The target was a LAGLIDADG homing endonuclease from Polyporales, a member of a family of DNA-cutting enzymes; the sequence used may be just one domain of it.

Target sequence: MILAQIYNKKRLINLEKSKFTLSDPLKAVLVGNILGDVYMIKLSAKANTRVVFRQGSINTEYLLYLYSLYQYFVATPPSISSITDKFIDKTRYNLSFTTLALPCFNQLYETFYVNGKKKKEYRLILLII

The starting design was a 63-residue minibinder: MKIDKSKLLLLFLTVNVKGKKYEVYVFIEGKYVYVYNPKTRKLKHFPKNSKDFLEKIVEYVTD

Structure prediction before any mutation:
Amino acid sequence: MILAQIYNKKRLINLEKSKFTLSDPLKAVLVGNILGDVYMIKLSAKANTRVVFRQGSINTEYLLYLYSLYQYFVATPPSISSITDKFIDKTRYNLSFTTLALPCFNQLYETFYVNGKKKKEYRLILLII
Amino acid sequence: MKIDKSKLLLLFLTVNVKGKKYEVYVFIEGKYVYVYNPKTRKLKHFPKNSKDFLEKIVEYVTD
């Protein structure tokens, strides 16, 4: 079981975005996952960055572990959604959560993304960290 | 994870399938995952090591 407390929508406060900080351990976990299935969304040069964590059914425990780590950065509950299968007999499901759009993620976005896409040359990026 | 028997750890999830949205409460007690469907007020469970974890949750809340 994840140690995450249930979100009470009425009890989540509006936090000032500048108060969110990405600790070195959480940054390291995020970097490792950006090389995998996690992706970042920054809608414009002026916008802050969201992080999307998504895993299929076989990796649900790992996603819930990630949720326990990043829940402070998230205002909405995790969501299960279906994936349309090419084969009509099967439906697959993902579990996902998305962070608030926060300035603490902007530096990592600029490190790993250009023009909305992950950079192809990860070796140079790893040397920076 | 340590479970305090005097307190329940409860995970709130949404399920978005076939254009419909459902809310579900999920918690682990002992060897089981419990799924509470607030719409039907039914509580069901399955083993926590099940590989079809998400499929079970969807099944339980949509019907």

The site on the target comprised a strand from Ser79 to Ser81, preceded by Pro77 and Pro78; a neighbouring strand carrying Tyr93 and Leu95; a loop around Ser57; and a helix presenting Thr60, Glu61, Leu64 and Tyr67. The binder laid its first strand alongside the target's Pro78 to Ile80 and set its helix against Ser57 and Tyr93. Every structure and binding outcome here was predicted by computer, not measured. Each design was made by changing binder residues in the incumbent, the best design so far, and was then compared with it.

## Design 1: position 54

Leucine 54 to asparagine altered a helix residue that nestled among the target's Ser57, Thr60, Ile80, Tyr93, Asn94 and Leu95. With this change, binding held steady, per the model, and the starting design remained the incumbent. The binder shifted, and Asn54 gave up Asn94 and Leu95 but hydrogen-bonded to the target's Thr60 and the backbone of Tyr93. Polar contacts apparently made up for lost packing in this partly polar pocket.

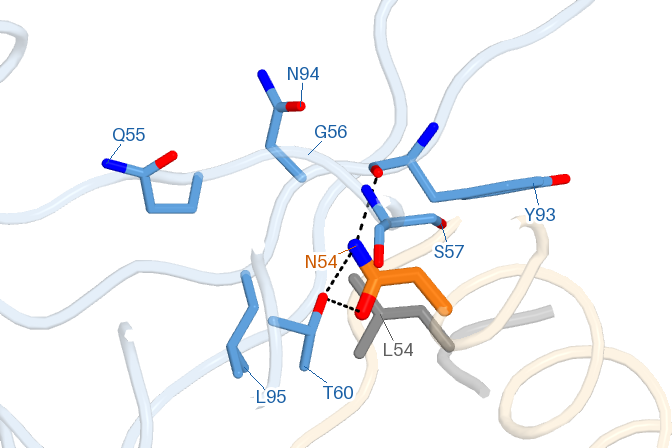
Leucine 54 to asparagine near the target's Ser57, Thr60 and Tyr93, with the old side chain gray, the new one orange and target residues blue. These views use one predicted model apiece and draw its polar contacts as dashes; the discussion ignores those that don't recur across predictions.

## Design 2: positions 1, 15 and 54

Methionine 1 to tyrosine, valine 15 to glycine and leucine 54 to methionine came together. Met1 had no stable contact, Val15 lay against the target's Ile80, and Leu54 filled the pocket beside it. The target was predicted to find this a far looser partner, and the model could not place it reliably. Glycine removes packing and favors strands poorly, making it a plausible but unproven cause.

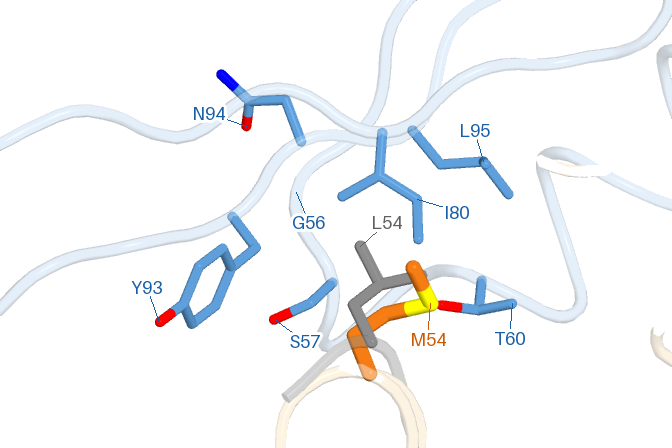
Leucine 54 to methionine among the target's Ser57, Ile80, Tyr93 and Leu95.

## Design 3: position 23

Glutamate 23 to aspartate shortened a second-strand residue that formed a salt bridge with the target's Lys9. Our calculations indicated that this was neutral toward complex formation. Asp23 no longer reached the target, so the bridge probably contributed little.

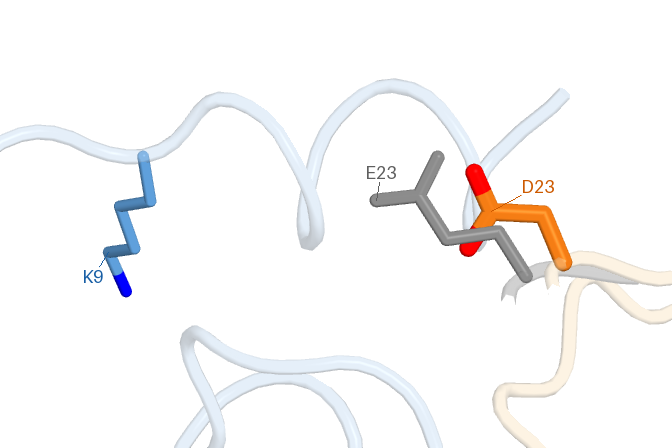
Glutamate 23 to aspartate beside the target's Lys9.

## Design 4: positions 1, 2, 10 and 14

This design combined methionine 1 to glutamine, lysine 2 to glutamate, leucine 10 to tryptophan and threonine 14 to isoleucine. The first two made no lasting contact and Leu10 touched the target's Ile6. Thr14 paired its backbone with the target's Pro78 and Ile80 and hydrogen-bonded to Ser79.

The set left the predicted interaction essentially alone. In a shifted pose, Ile14 kept the pairing and leaned on the target's Pro77, while Trp10 found no partner. The binder's Lys48 gained a salt bridge to the target's Glu61, but positions 14 and 16 lost their bonds to Ser79, so gains and losses may have cancelled.

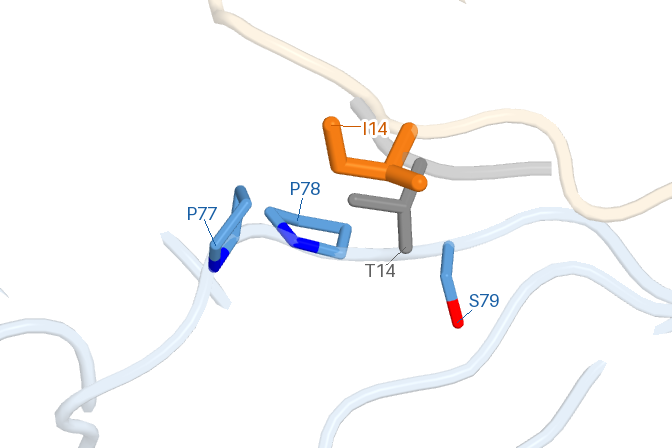
Threonine 14 to isoleucine beside the target's Pro77, Pro78 and Ser79.

## Design 5: position 16

Asparagine 16 to leucine replaced a first-strand residue that hydrogen-bonded to the target's Ser79 and paired its backbone with Ile80. The computed verdict was reduced binding. Leu16 kept only the backbone pairing. Design 4 had lost the same Ser79 bond without a net penalty, so the trouble may also have lain in putting a greasy side chain beside serines with nothing to pack against.

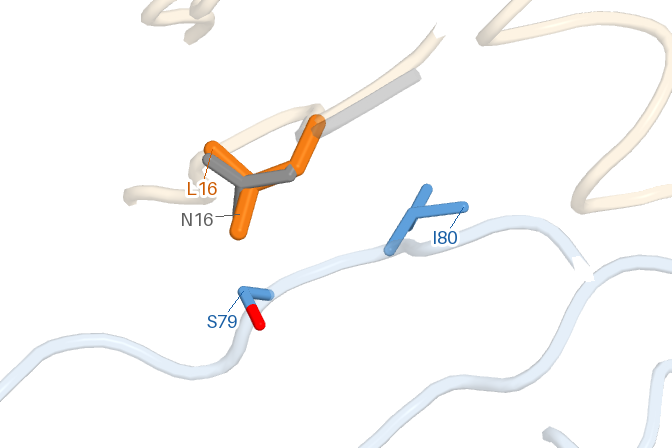
Asparagine 16 to leucine beside the target's Ser79 and Ile80.

## Design 6: position 49

Asparagine 49 to tyrosine enlarged a loop residue with no persistent target contact. Modelled binding stayed level. The ring found no partner either, which presumably explained the indifference.

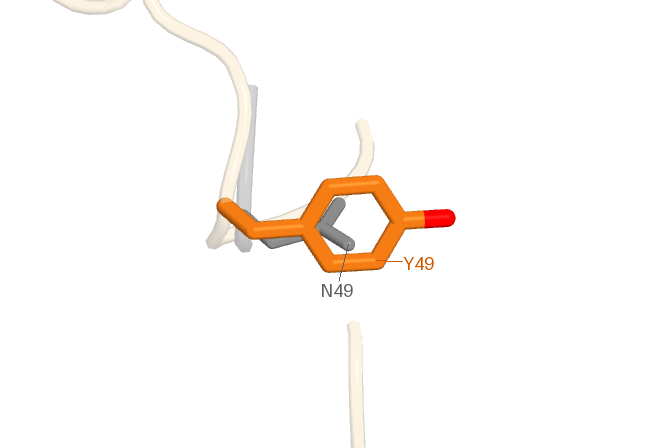
Asparagine 49 to tyrosine, with no target residue near enough to draw.

## Design 7: positions 1, 9, 10 and 14

Methionine 1 to glutamine and threonine 14 to isoleucine returned, with leucine 9 to glycine and leucine 10 to tyrosine. Met1 had been free, Leu9 grazed the target's Leu3, Leu10 touched Ile6, and Thr14 lay along Pro78 to Ile80. The model made this an essentially unchanged partner. Gln1 bonded to the target's Tyr65 and Ile14 covered Pro77 and Ser79. However, binder positions 9 and 10 lost contact and the hydrogen bonds to the target's Ser79 disappeared, suggesting another even trade.

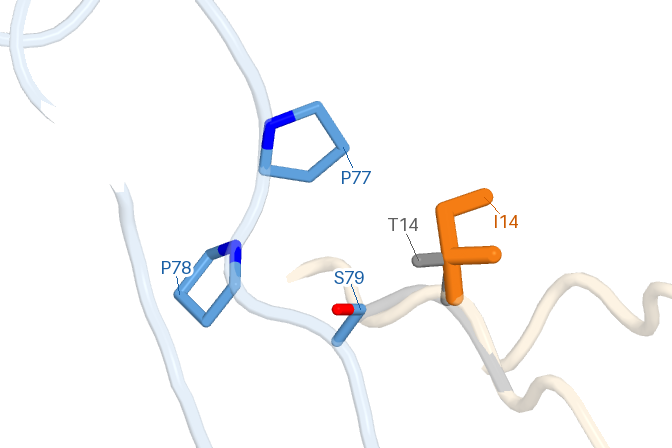
Threonine 14 to isoleucine by the target's Pro77, Pro78 and Ser79.

## Design 8: position 9

Leucine 9 to glycine, now alone, removed the side chain that brushed the target's Leu3. The calculations found it neutral toward complex formation. Gly9 made no stable contact, so that light touch seemed dispensable.

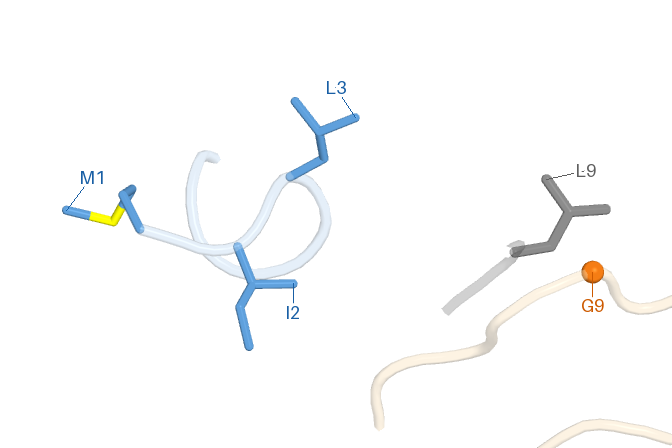
Leucine 9 to glycine near the target's Met1, Ile2 and Leu3.

## Design 9: positions 12, 14 and 55

The changes were phenylalanine 12 to lysine, threonine 14 to tyrosine and glutamate 55 to isoleucine. Phe12 rested on the target's Pro77, Thr14 bonded to Ser79, and Glu55, in the helix, bonded to Ser57 and lay against Tyr93. Together they weakened the predicted interaction. The binder moved, with Lys12 and Tyr14 both against the target's Pro77 and the strand still paired. Ile55 kept the target's Tyr93 but could not bond to Ser57, a possible cost that was not isolated.

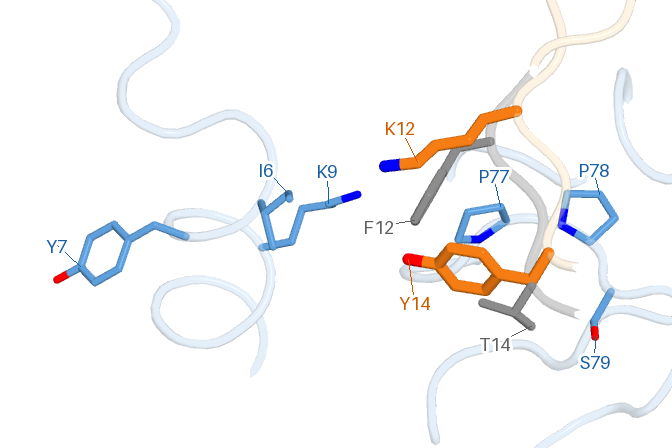
Threonine 14 to tyrosine and phenylalanine 12 to lysine near the target's Pro77, Pro78 and Ser79.

## Design 10: positions 14, 16 and 54

Threonine 14 to glutamate, asparagine 16 to histidine and leucine 54 to isoleucine altered both binder residues that bonded to the target's Ser79, along with the one seated by Tyr93 and Leu95. The prediction was reduced binding, with no dependable pose. Disturbing strand and helix contacts together may have been too much, though no single change could be blamed.

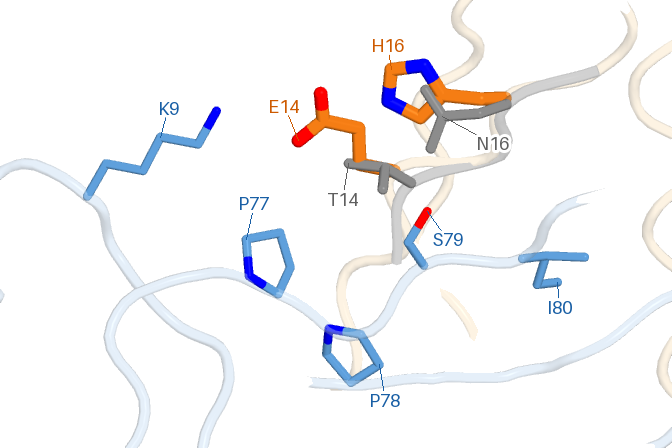
Threonine 14 to glutamate and asparagine 16 to histidine, overlaid on the incumbent's pose near the target's Pro77, Ser79 and Ile80.

## Design 11: positions 23, 53, 55 and 57

Glutamate 23 to tyrosine accompanied three helix changes: phenylalanine 53 to serine, glutamate 55 to tryptophan and isoleucine 57 to tryptophan. The old residues had touched, respectively, the target's Lys9, Thr60, Ser57 with Tyr93, and Ile80. Binding dropped steeply, per the model, which settled on no convincing complex. Removing one ring and adding two larger ones probably spoiled the shape of the helix face.

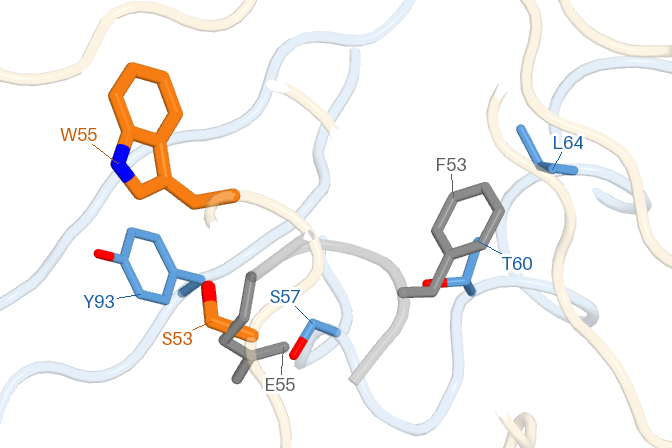
Glutamate 55 to tryptophan and phenylalanine 53 to serine near the target's Ser57, Thr60, Leu64 and Tyr93.

## Design 12: positions 1, 9, 26 and 54

This design carried methionine 1 to arginine, leucine 9 to phenylalanine, valine 26 to leucine and leucine 54 to phenylalanine. Only Leu54 had been well engaged, in the target's pocket by Ile80 and Tyr93. The target was expected to find this a much looser partner, and its placement was uncertain. Phenylalanine may have overfilled a pocket that accepted leucine and asparagine, although the other changes could have contributed.

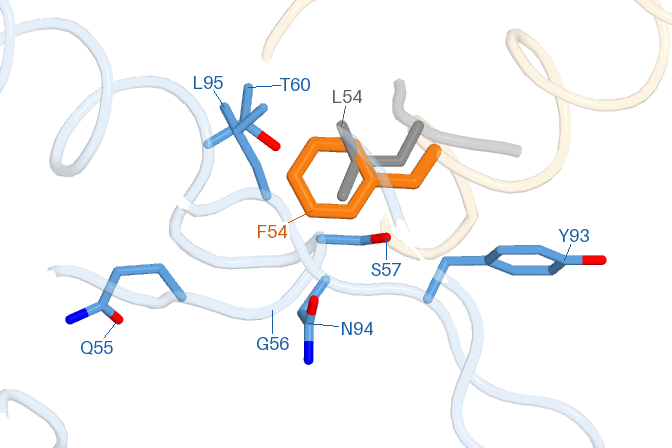
Leucine 54 to phenylalanine among the target's Ser57, Thr60, Tyr93 and Leu95.

## Design 13: position 17

Valine 17 to tyrosine changed a first-strand residue resting on the target's Tyr93. Our calculations showed no real effect on complex formation, so the starting design was still the incumbent. Tyr17 kept that contact, and new hydrogen bonds appeared elsewhere to the target's Ser81 and Ser57. The contacts did not explain why these brought no gain.

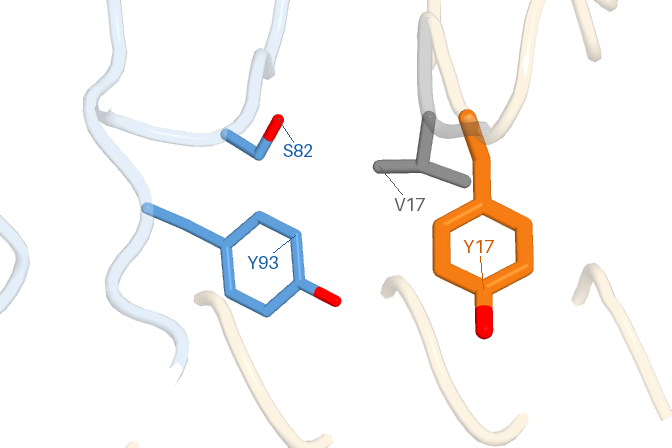
Valine 17 to tyrosine beside the target's Ser82 and Tyr93.

## Design 14: positions 12, 13 and 63

Phenylalanine 12 to proline and leucine 13 to valine came with aspartate 63 to glutamine. Phe12 had lain on the target's Pro77 and Leu13 on Pro78, while Asp63 had no regular partner. The combination strengthened the predicted interaction and became the incumbent.

The binder resettled, with Pro12 on the target's Pro77, Val13 now against Ile80 and Gln63 still free. The binder's Ile28 and Lys48 reached the target's Glu61, and Thr14 exchanged its hydrogen bond to Ser79 for simple packing. Smaller, more rigid strand residues may have allowed a closer fit, but the credit belonged to the set.

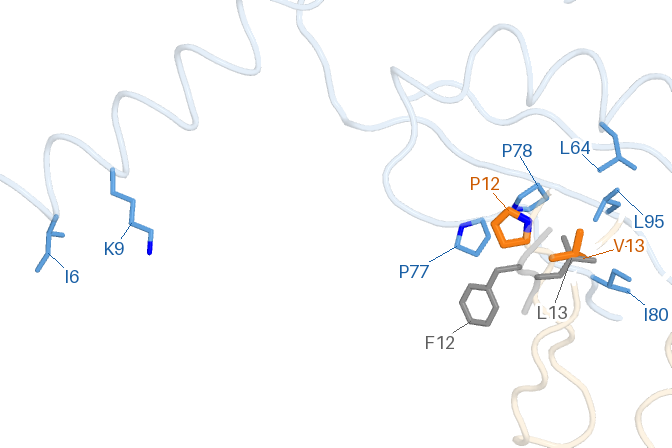
Phenylalanine 12 to proline and leucine 13 to valine near the target's Pro77, Pro78 and Ile80.

## Design 15: positions 47, 49 and 55

Proline 47 to tyrosine, asparagine 49 to tyrosine and glutamate 55 to arginine came next. Pro47 was unengaged, Asn49 now touched the target's Ile58 and bonded to Glu61, and Glu55 met Ser57 and Tyr93. The modelled verdict was poorer binding. Tyr47 found nothing, Tyr49 only skimmed its predecessor's partners, and Arg55 kept the target's Tyr93 but not Ser57. The lost hydrogen bonds offered a likely reason.

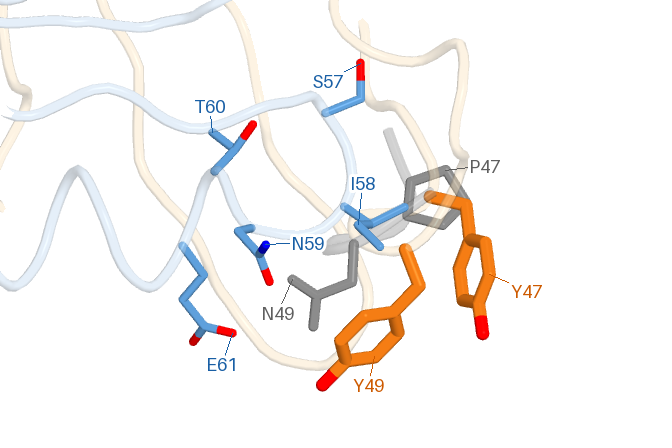
Asparagine 49 to tyrosine and proline 47 to tyrosine near the target's Ile58, Thr60 and Glu61.

## Design 16: position 53

Phenylalanine 53 to histidine altered a helix residue that leaned on the target's Thr60 and made a backbone hydrogen bond to Ser57. Predicted binding fell. His53 kept both contacts, while some packing rearranged elsewhere and the binder's Asn49 lost its bond to the target's Glu61. The contacts explained this only partly; a polar ring may be costlier to bury there than a hydrophobic side chain.

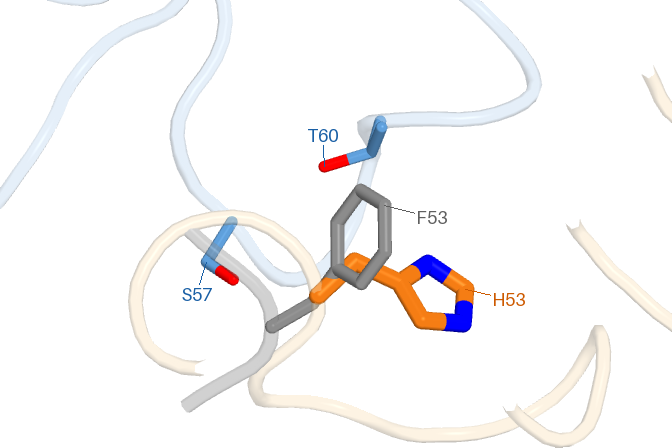
Phenylalanine 53 to histidine beside the target's Ser57 and Thr60.

## Design 17: position 14

Threonine 14 to isoleucine was now tested alone. In this incumbent, Thr14 paired with the target's Pro78 and Ile80 and merely rested against Ser79. The target was predicted to find this a tighter partner, and it became the incumbent.

Ile14 kept the pairing and extended onto the target's Pro77, while the binder's Asn16 moved its bond from the target's Ser79 to Ser81 and the Ile80 backbone. Isoleucine retains threonine's strand-favoring branched shape and adds nonpolar surface. Unlike in designs 4 and 7, it had no hydroxyl bond to sacrifice, which may be why it paid off here.

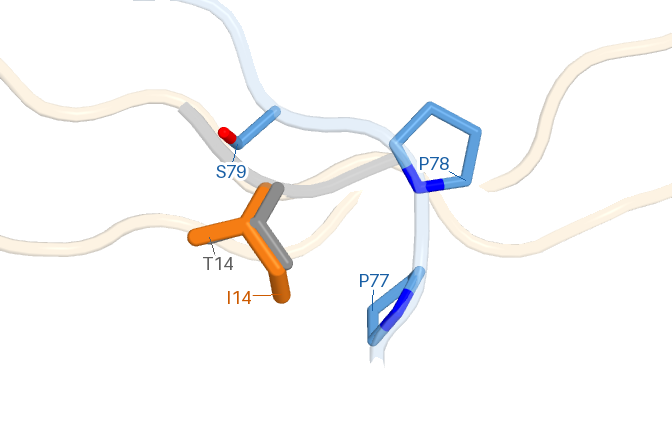
Threonine 14 to isoleucine against the target's Pro77, Pro78 and Ser79.

## Design 18: positions 9, 11, 51 and 53

The changes were leucine 9 to glycine, leucine 11 to threonine, lysine 51 to proline and phenylalanine 53 to leucine. Leu9 was by now unengaged, and Leu11 touched the target's Tyr67 and Pro78. Lys51 made backbone hydrogen bonds with the target's Ser57 and Arg92, and Phe53 met Ser57 and Thr60. Our calculations indicated that the set favored complex formation, and it took over as incumbent.

Thr11 added the target's Leu64, Pro51 settled on Ile58, and Leu53 packed against both Ser57 and Thr60, keeping its backbone bond. The gain came despite lost hydrogen bonds from binder positions 49 and 51, perhaps through snugger packing and a proline-stiffened loop. Gly9 had been neutral alone, and the other three changes were never separated.

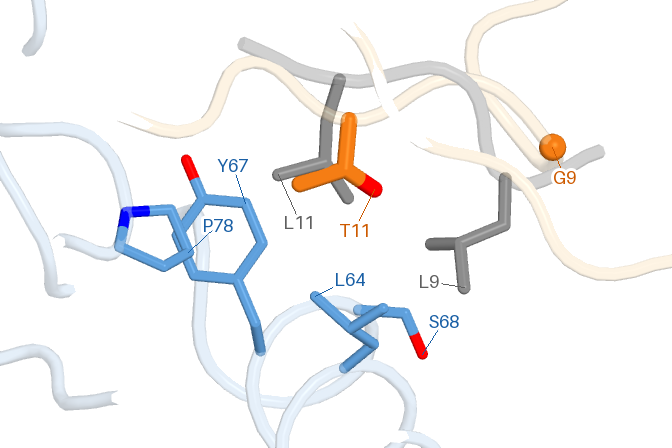
Leucine 11 to threonine and leucine 9 to glycine near the target's Leu64, Tyr67 and Pro78.

## Design 19: positions 13, 14, 17 and 55

This design combined valine 13 to phenylalanine, isoleucine 14 to valine, valine 17 to arginine and glutamate 55 to aspartate. Val13 touched the target's Ile80, Ile14 covered Pro77 and Ser79, and Val17 grazed Tyr93. Glu55 packed against the target's Arg92 and Tyr93 and bonded to Ser57 and the Tyr93 backbone.

The computed interaction weakened greatly. Phe13 reached the target's Leu64, Pro78, Ile80 and Leu95, but Thr11 lost Leu64, Val14 lost Ser79, and Arg17 still only grazed Tyr93. The shorter Asp55 made neither hydrogen bond. Those losses, perhaps with crowding by the new ring, seemed to outweigh the added packing.

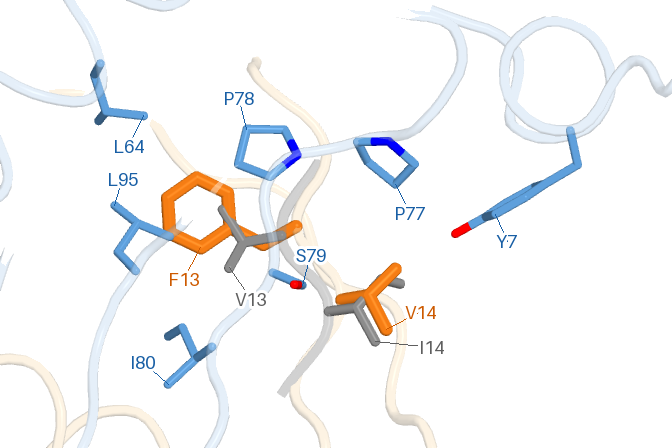
Isoleucine 14 to valine and valine 13 to phenylalanine near the target's Leu64, Pro77, Ser79 and Ile80.

## What the target wanted

Design 18 was the best overall, carrying forward the changes from designs 14 and 17. It was predicted to bind far better than the start, with a confidently modelled interface.

Final sequence: MKIDKSKLGLTPVIVNVKGKKYEVYVFIEGKYVYVYNPKTRKLKHFPKNSPDLLEKIVEYVTQ

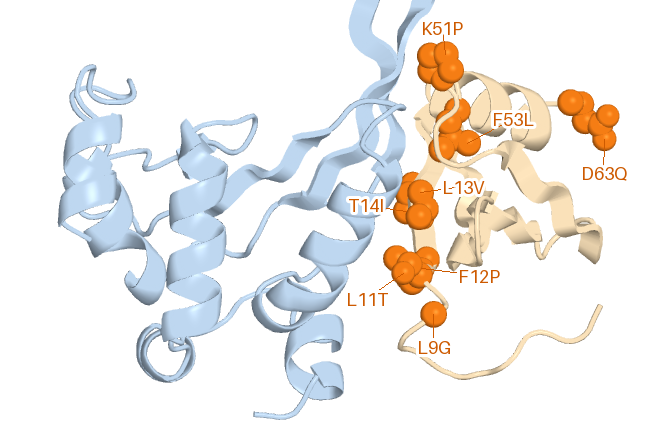
The whole final complex, with the target pale blue, the binder pale orange and side chains differing from the start as orange spheres.

The predictions favored a binder strand paired through positions 14 and 16 with the target's Pro78 and Ile80. Along it, they favored compact side chains, with Thr11, Pro12 and Val13 against the target's Leu64, Pro77 and Ile80, respectively. The best-isolated preferences were hydrophobic, branched Ile14, once the strand had resettled, and polar Asn16 rather than leucine by the target's serines.

On the binder's helix, they favored hydrophobic position 53 against the target's Thr60, leucine or the equally tolerated asparagine in the pocket at 54, and a glutamate at 55 able to reach the target's Ser57. Every design replacing Glu55 fared worse, though always alongside other changes. The binder's Pro51, Ile28, Lys48 and Val58 completed the interface, on the target's Ile58, Leu64, Glu61 and Tyr93, respectively.

The predictions argued against leucine at binder position 16 and histidine at 53 and, less directly, against glycine at 15 and new bulky rings at 13, 54, 55 or 57. Peripheral changes at 9, 17 and 23 did little on their own, and extra contacts did not by themselves mean better predicted binding.